Student: How does a binder cover a greasy helix face while satisfying the acidic side chains and backbone groups around it? That is the problem at this site on a phenylacetic acid degradation-like protein from Gammaproteobacteria.

The target sequence is: MTLFHHSNHLYTVHAIAMCNMAELAGGMMADVSIPVNSHWIPVGMTVEYLKKAKIDLTARAQGENIDWNTEGDKLLPVEVKDTEGNVVFKAEITMNVRIT

The starting nanobody is: QVQLVESGGRLVQTGGSLRLSCAASGDLSSYRFVGWFRQAPGKEREFVAAIDNRYDPLYYADSVAGRFTISRDNAKNTVALQMNSLKPEDTAIYYCAAFPPGWFSRGNFYWGQGTQVTVSS

Predicted structure:
Amino acid sequence: MTLFHHSNHLYTVHAIAMCNMAELAGGMMADVSIPVNSHWIPVGMTVEYLKKAKIDLTARAQGENIDWNTEGDKLLPVEVKDTEGNVVFKAEITMNVRIT
Amino acid sequence: QVQLVESGGRLVQTGGSLRLSCAASGDLSSYRFVGWFRQAPGKEREFVAAIDNRYDPLYYADSVAGRFTISRDNAKNTVALQMNSLKPEDTAIYYCAAFPPGWFSRGNFYWGQGTQVTVSS
């Protein structure tokens, strides 16, 4: 399956794929960062589409400034870059952390 | 409970190749993402590679891109990681992982027990 869908809404297919990448990158960061006996739930995401995206994109969640050891909402930035290093998409995911 | 079992980890020389496999008790194609993470001694677990089951794109950590290849065998219900041009920095326990479907589902991943990969100088 390709990342590009031939439809009247080609940009929509790109947008969905980049949102999926951001969810994966953000979910992975949260899951490996939170304390034992805790969990995370994504509660929202804001996005910016900066450039037309090509195939071969890389997503990176930027969790360096997040305190994962406390309960509450965390604002997790994610960037998607192309192979030339251009940022084509940004997201900010709100991750809610609960300690059980 | 879904069980994930990794295999194939062993000692290899720098520059060598190794293939890891992950077998699952449940249908891997029903999960949103399936993939591999690793944890080196004294470090946090980090992403290695994943398959997005909705559109079949492949994702790689920058440190392994071009060297590692993830693939899925639906008939065998397995996911594999082909690791080429191995470096000592790739030494870690490698974990298979599966992420449940849906944006509003509970977010926690399902994890295997891990397989040790050691790359000697």

Tutor: The structures and binding changes we discuss are all a model's predictions, not measurements. Numbering runs sequentially along each chain, without an antibody scheme. Initially, the nanobody's framework residues F37 and F47 cover target M28, its R32 pairs with target E23, and its CDR3 loop reaches target W40. Each design is compared with the best so far, the parent sequence.

Student: What does P57R do in CDR2?

Tutor: It scores level with the parent sequence and is not kept. Proline has no stable partner, while arginine rests against target A17. The binder shifts and its Y55 meets target N20, without evident benefit.

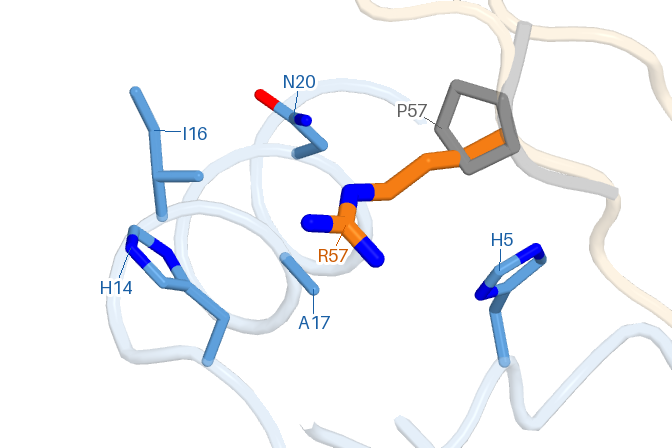
P57R near target H5, A17 and N20, with the old binder laid onto the new pose, the old side chain gray, the new orange and target residues blue. The close-ups each come from a single predicted structure, whose polar contacts are dashed; the description keeps to bonds found in a majority of the models.

Student: And N108D in CDR3?

Tutor: The modelled interface is about as good as before, so the parent stays. Both side chains only graze target D31 and W40, though the pose shifts and binder G107 gains a backbone hydrogen bond to W40.

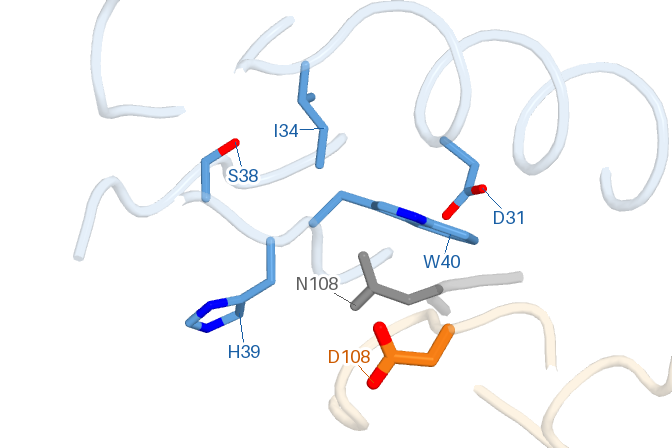
N108D beside target D31, H39 and W40.

Student: What about P57R together with R106G?

Tutor: The modelled interface improves, and both mutations are carried forward. In a shifted pose, R57 lies against target H6 and A17. In CDR3, R106 only brushes target H39, and its glycine replacement brushes I41 and P42. Since P57R alone changes little, removing the long arginine at 106 probably matters, alone or in combination.

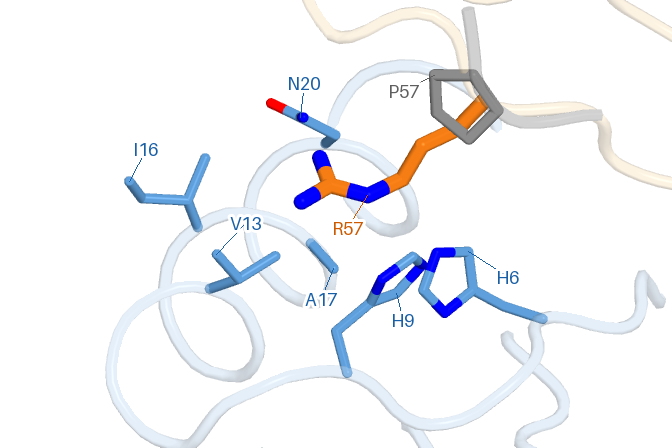
P57R near target H6 and A17, with the old binder laid onto the new pose.

Student: How does Y55S in CDR2 fare?

Tutor: Predicted binding hardly moves, and tyrosine stays. Its ring lies on target I16 and N20, whereas serine scarcely reaches N20, so that packing seems dispensable.

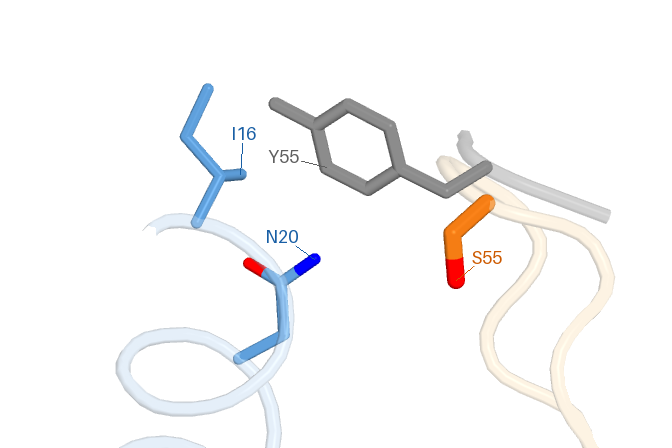
Y55S beside target I16 and N20.

Student: Suppose R57I, F99I and F109L come together?

Tutor: That design scores below the parent sequence. I57 retains the contacts with target H6 and A17, but in CDR3, position 99 trades target W40 for M28. F109 spans target L24, G27, M28, D31 and W40, while leucine reaches only M28. Lost aromatic coverage is a plausible cause, though no mutation is isolated.

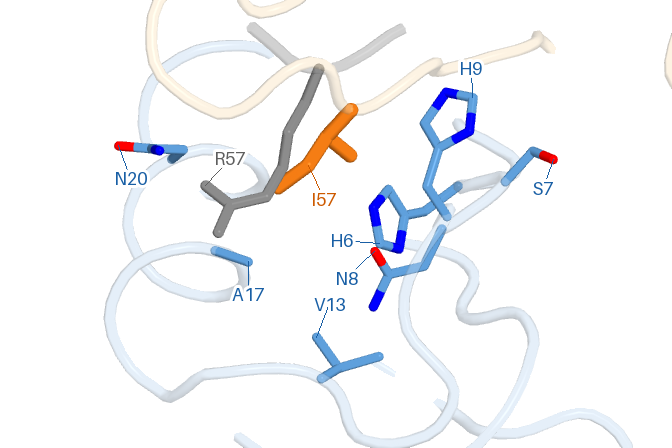
R57I near target H6 and A17.

Student: What happens with Y59K in CDR2?

Tutor: The design is far less likely to bind, by the model, which cannot place it reliably. Tyrosine sits against target F4, H6, M21 and L24, a largely nonpolar patch that probably suits a ring better than a flexible, charged chain.

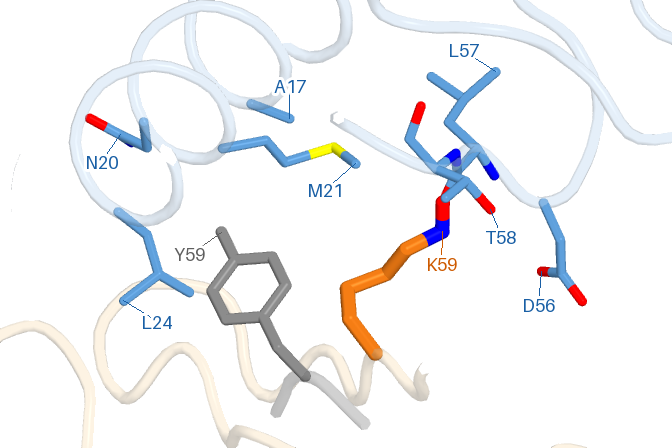
Y59K with target N20, M21 and L24.

Student: And N108Y?

Tutor: It scores below the parent. Asparagine rests against target H39, but the tyrosine variant's pose is uncertain, so poor accommodation of the ring is only a guess.

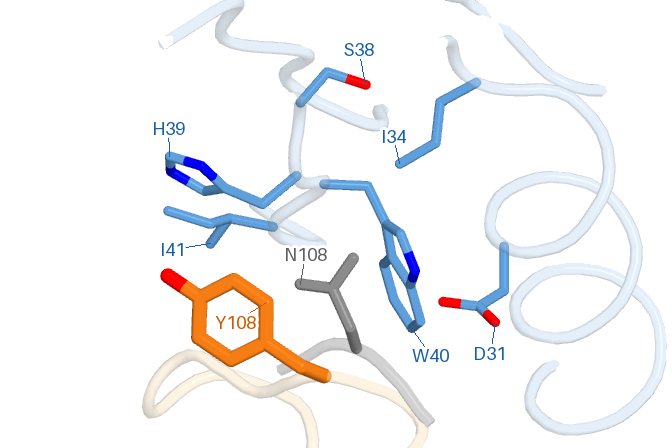
N108Y with target D31, H39 and W40.

Student: What does Y59W do?

Tutor: The modelled interface deteriorates. Tryptophan keeps target M21 and L24 but exchanges F4 and H6 for H5. Binder D62 also loses its hydrogen bond to target T58, and binder W111 leaves target V32, suggesting that the larger ring disturbs how the framework sits.

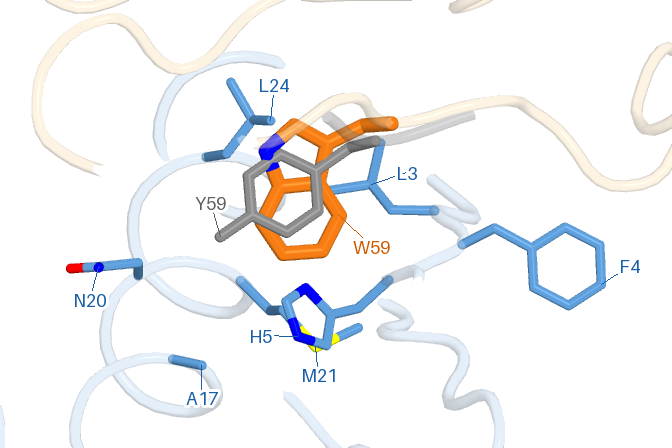
Y59W among target H5, M21 and L24.

Student: How about F104S, G107S and N108Y, all in CDR3?

Tutor: Together they score far below the parent sequence, with no dependable pose. In the parent, F104 lies on target P42 and V43, G107 skims target W40, and N108 meets target H39. N108Y is already unfavorable alone, but the further drop cannot be assigned to one mutation.

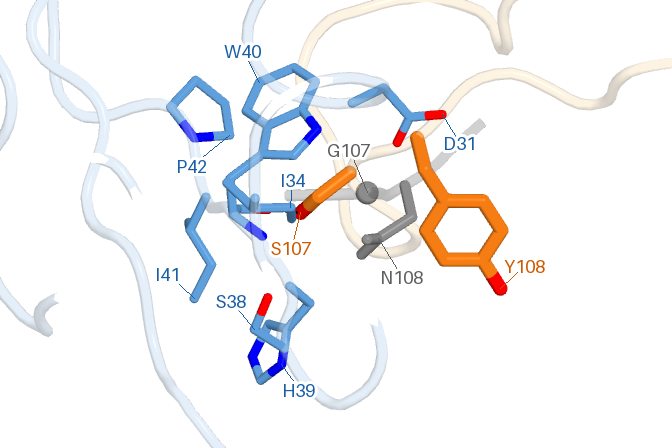
N108Y and G107S with target H39, W40 and P42.

Student: And F104S by itself?

Tutor: This design is more likely to bind, by the model, and becomes the parent. Serine gives up the ring's packing on target P42 and V43 and only grazes I41 and P42. The contacts don't explain the gain, though a small polar residue may let the loop settle more easily.

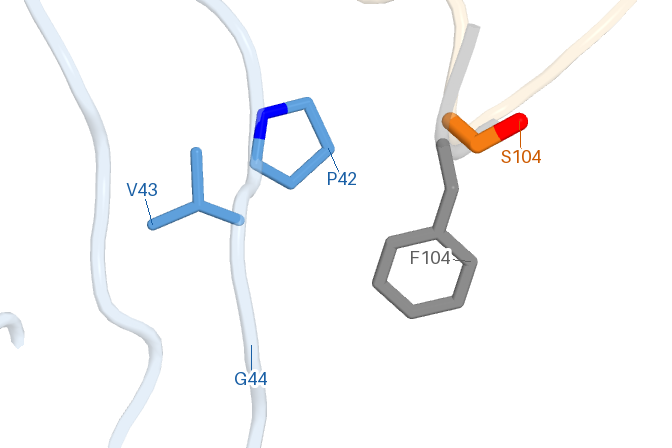
F104S beside target P42, V43 and G44.

Student: What about F33G in CDR1?

Tutor: The modelled interface improves, so glycine is kept. The ring's contact with target L24 disappears, and binder F99 moves from target W40 onto L24. Binder F37 gains target V32, and binder Y59 gains target L3. Removing one ring may give the others room to fit.

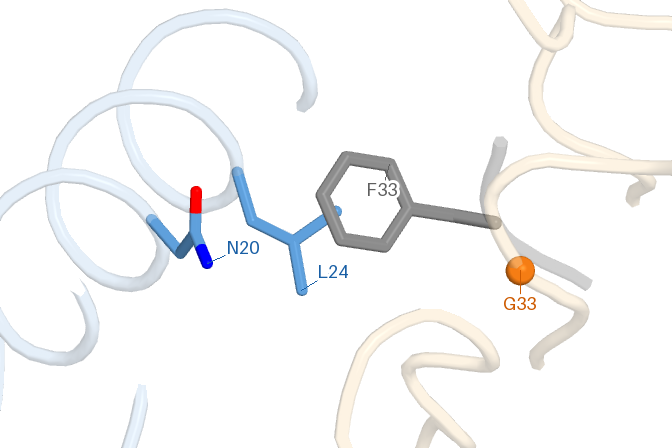
F33G near target N20 and L24.

Student: What does F109W change?

Tutor: The modelled interface deteriorates sharply. Tryptophan retains phenylalanine's packing on target G27, M28 and D31 and its backbone hydrogen bond to D31, and even adds L24. Those contacts leave the loss unexplained; touching more of the target need not mean fitting better.

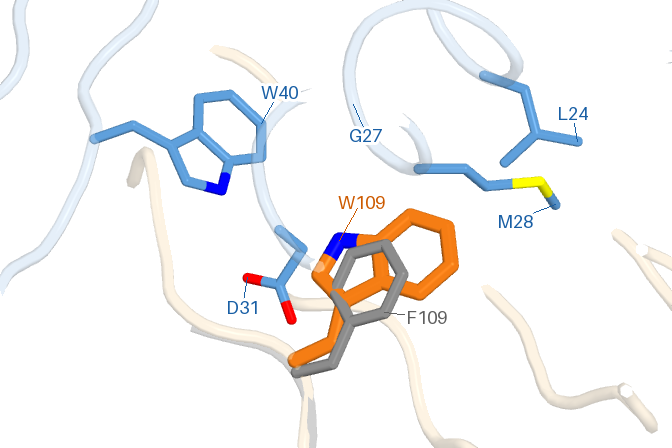
F109W against target L24, G27, M28 and D31.

Student: And P101D with N108R?

Tutor: The pair scores about even with the parent and is not adopted. Neither residue at CDR3 position 101 has a lasting target contact. N108 now hydrogen-bonds to target S38 and H39, whereas arginine forms a salt bridge with target D31 and hydrogen-bonds to the backbone of D31, P35, V36 and S38. That richer network brings no net gain here.

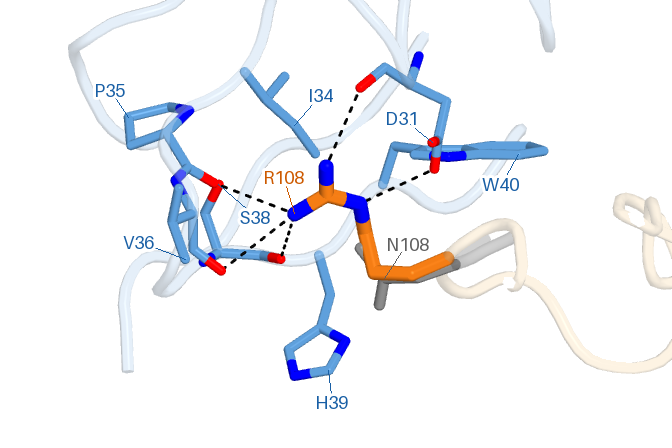
N108R among target D31, P35, V36 and S38.

Student: How does D52E in CDR2 do?

Tutor: Predicted binding is essentially unchanged, and the parent stands. Aspartate touches target L24, while the longer glutamate just reaches target N20, which binder Y55 stops touching.

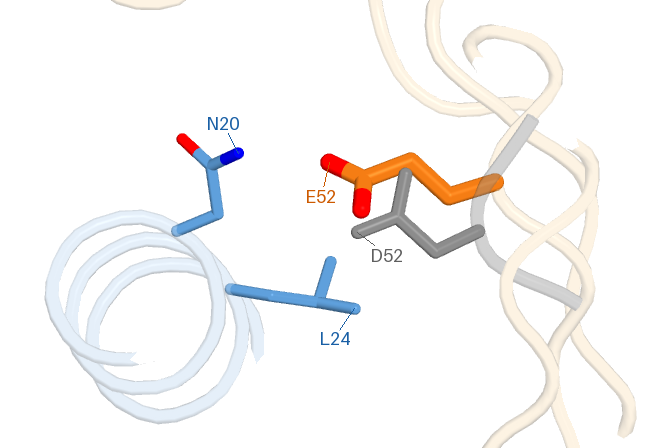
D52E near target N20 and L24.

Student: What if D52E, G107E and N108R are combined?

Tutor: That design scores above the parent sequence and replaces it. E52 hydrogen-bonds to target N20, and R108 pairs with target D31 while hydrogen-bonding to the backbone of D31, P35 and S38. E107 loses glycine's backbone bonds to target H39 and W40, but binder G106 picks up H39. The mutations may cooperate, although G107E is never examined alone.

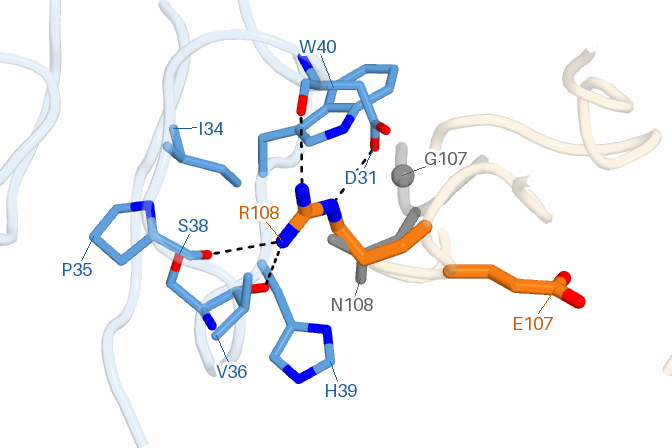
N108R and G107E near target D31, P35, S38 and H39.

Student: What follows from F99L with F109R?

Tutor: Binding becomes much less likely, by the model, and no trustworthy pose emerges. F99 covers target L24 and M28, and F109 covers target M28, D31 and W40. Removing both rings and adding charge there probably spoils the nonpolar packing, but their separate effects are unknown.

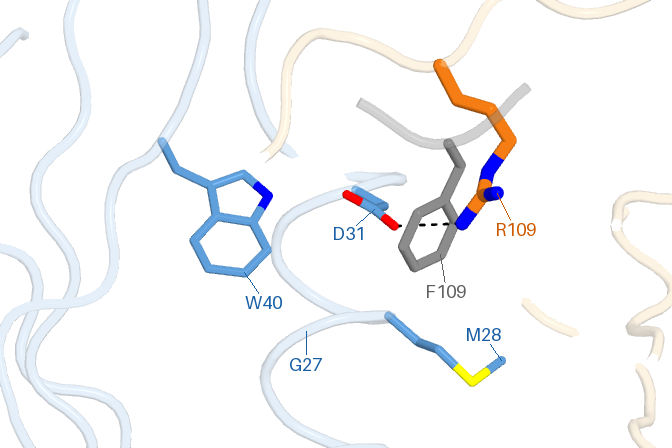
F109R with target G27, M28, D31 and W40.

Student: And F99Q alone?

Tutor: It scores far below the parent. Glutamine only skims target L24 and W40, where phenylalanine packs against L24 and M28, and binder W103 also slips off L24. A polar amide seems a poor cover for this hydrophobic helix face.

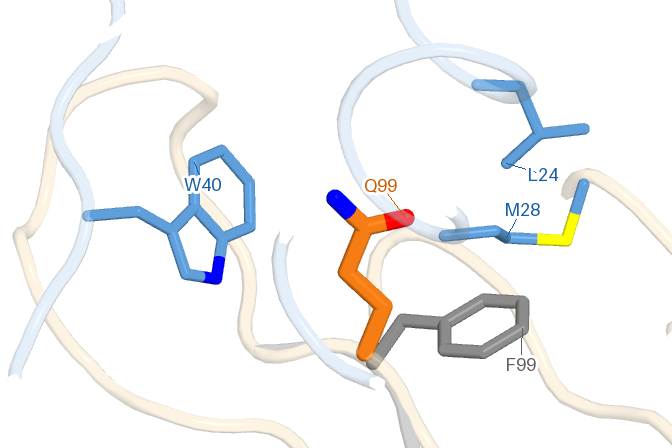
F99Q near target L24, M28 and W40.

Student: What about L58G, Y59F and G106Y?

Tutor: The modelled interface deteriorates. Position 58 loses its backbone hydrogen bond to target H5, and F59 gives up target L3 and M21 while gaining F4. Y106 spreads over target H39, W40, I41, N96 and R98 but lacks glycine's backbone bond to H39. Any of these could contribute.

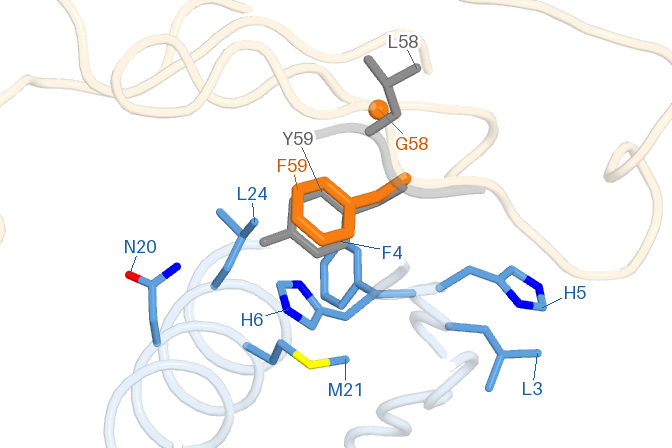
Y59F and L58G near target L3, F4, H5 and L24.

Student: And R108Y?

Tutor: The design falls far below the parent sequence, and the model cannot settle on its placement. Tyrosine cannot reproduce arginine's salt bridge to target D31 or its spread of hydrogen bonds to the target backbone, which may account for part of the loss.

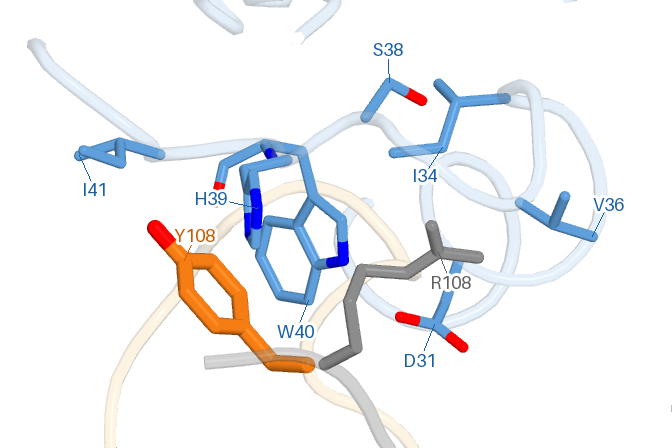
R108Y near target D31, S38 and H39, with the variant laid onto the earlier design's pose.

Student: Which design is best overall?

Tutor: The one carrying F33G, D52E, P57R, F104S, R106G, G107E and N108R. It scores far above the start, with a confidently predicted interface.

Its sequence is: QVQLVESGGRLVQTGGSLRLSCAASGDLSSYRGVGWFRQAPGKEREFVAAIENRYDRLYYADSVAGRFTISRDNAKNTVALQMNSLKPEDTAIYYCAAFPPGWSSGERFYWGQGTQVTVSS

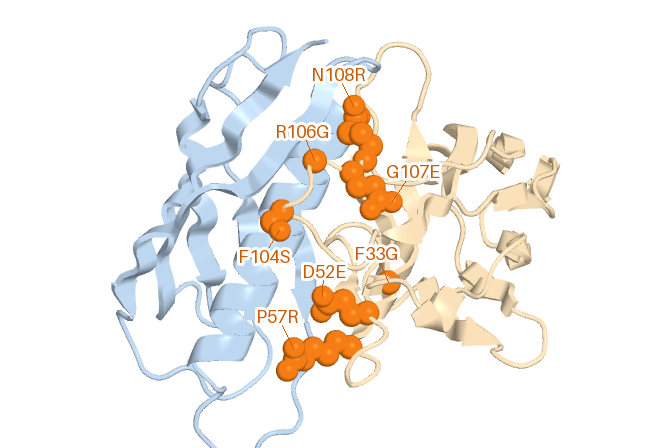
The whole final complex, with the target pale blue, the binder pale orange and side chains that differ from the start as orange spheres.

Student: So what does this target want from a binder?

Tutor: The predictions favor a closely fitted aromatic cover for target M21, L24 and M28, with tyrosine at binder position 59 and phenylalanine at 99 and 109. Binder F37, F47, W103 and W111 extend that cover, though they are never varied. Around it, binder R32 and R108 pair with target E23 and D31, binder E52 hydrogen-bonds to target N20, and the backbones of binder L58, Y60 and G106 engage target H5, F4 and H39.

The predictions also favor small residues at binder positions 33 and 104, and probably 106. They disfavor lysine at 59, glutamine at 99, tyrosine at 108, and enlarging the rings at 59 or 109 to tryptophan.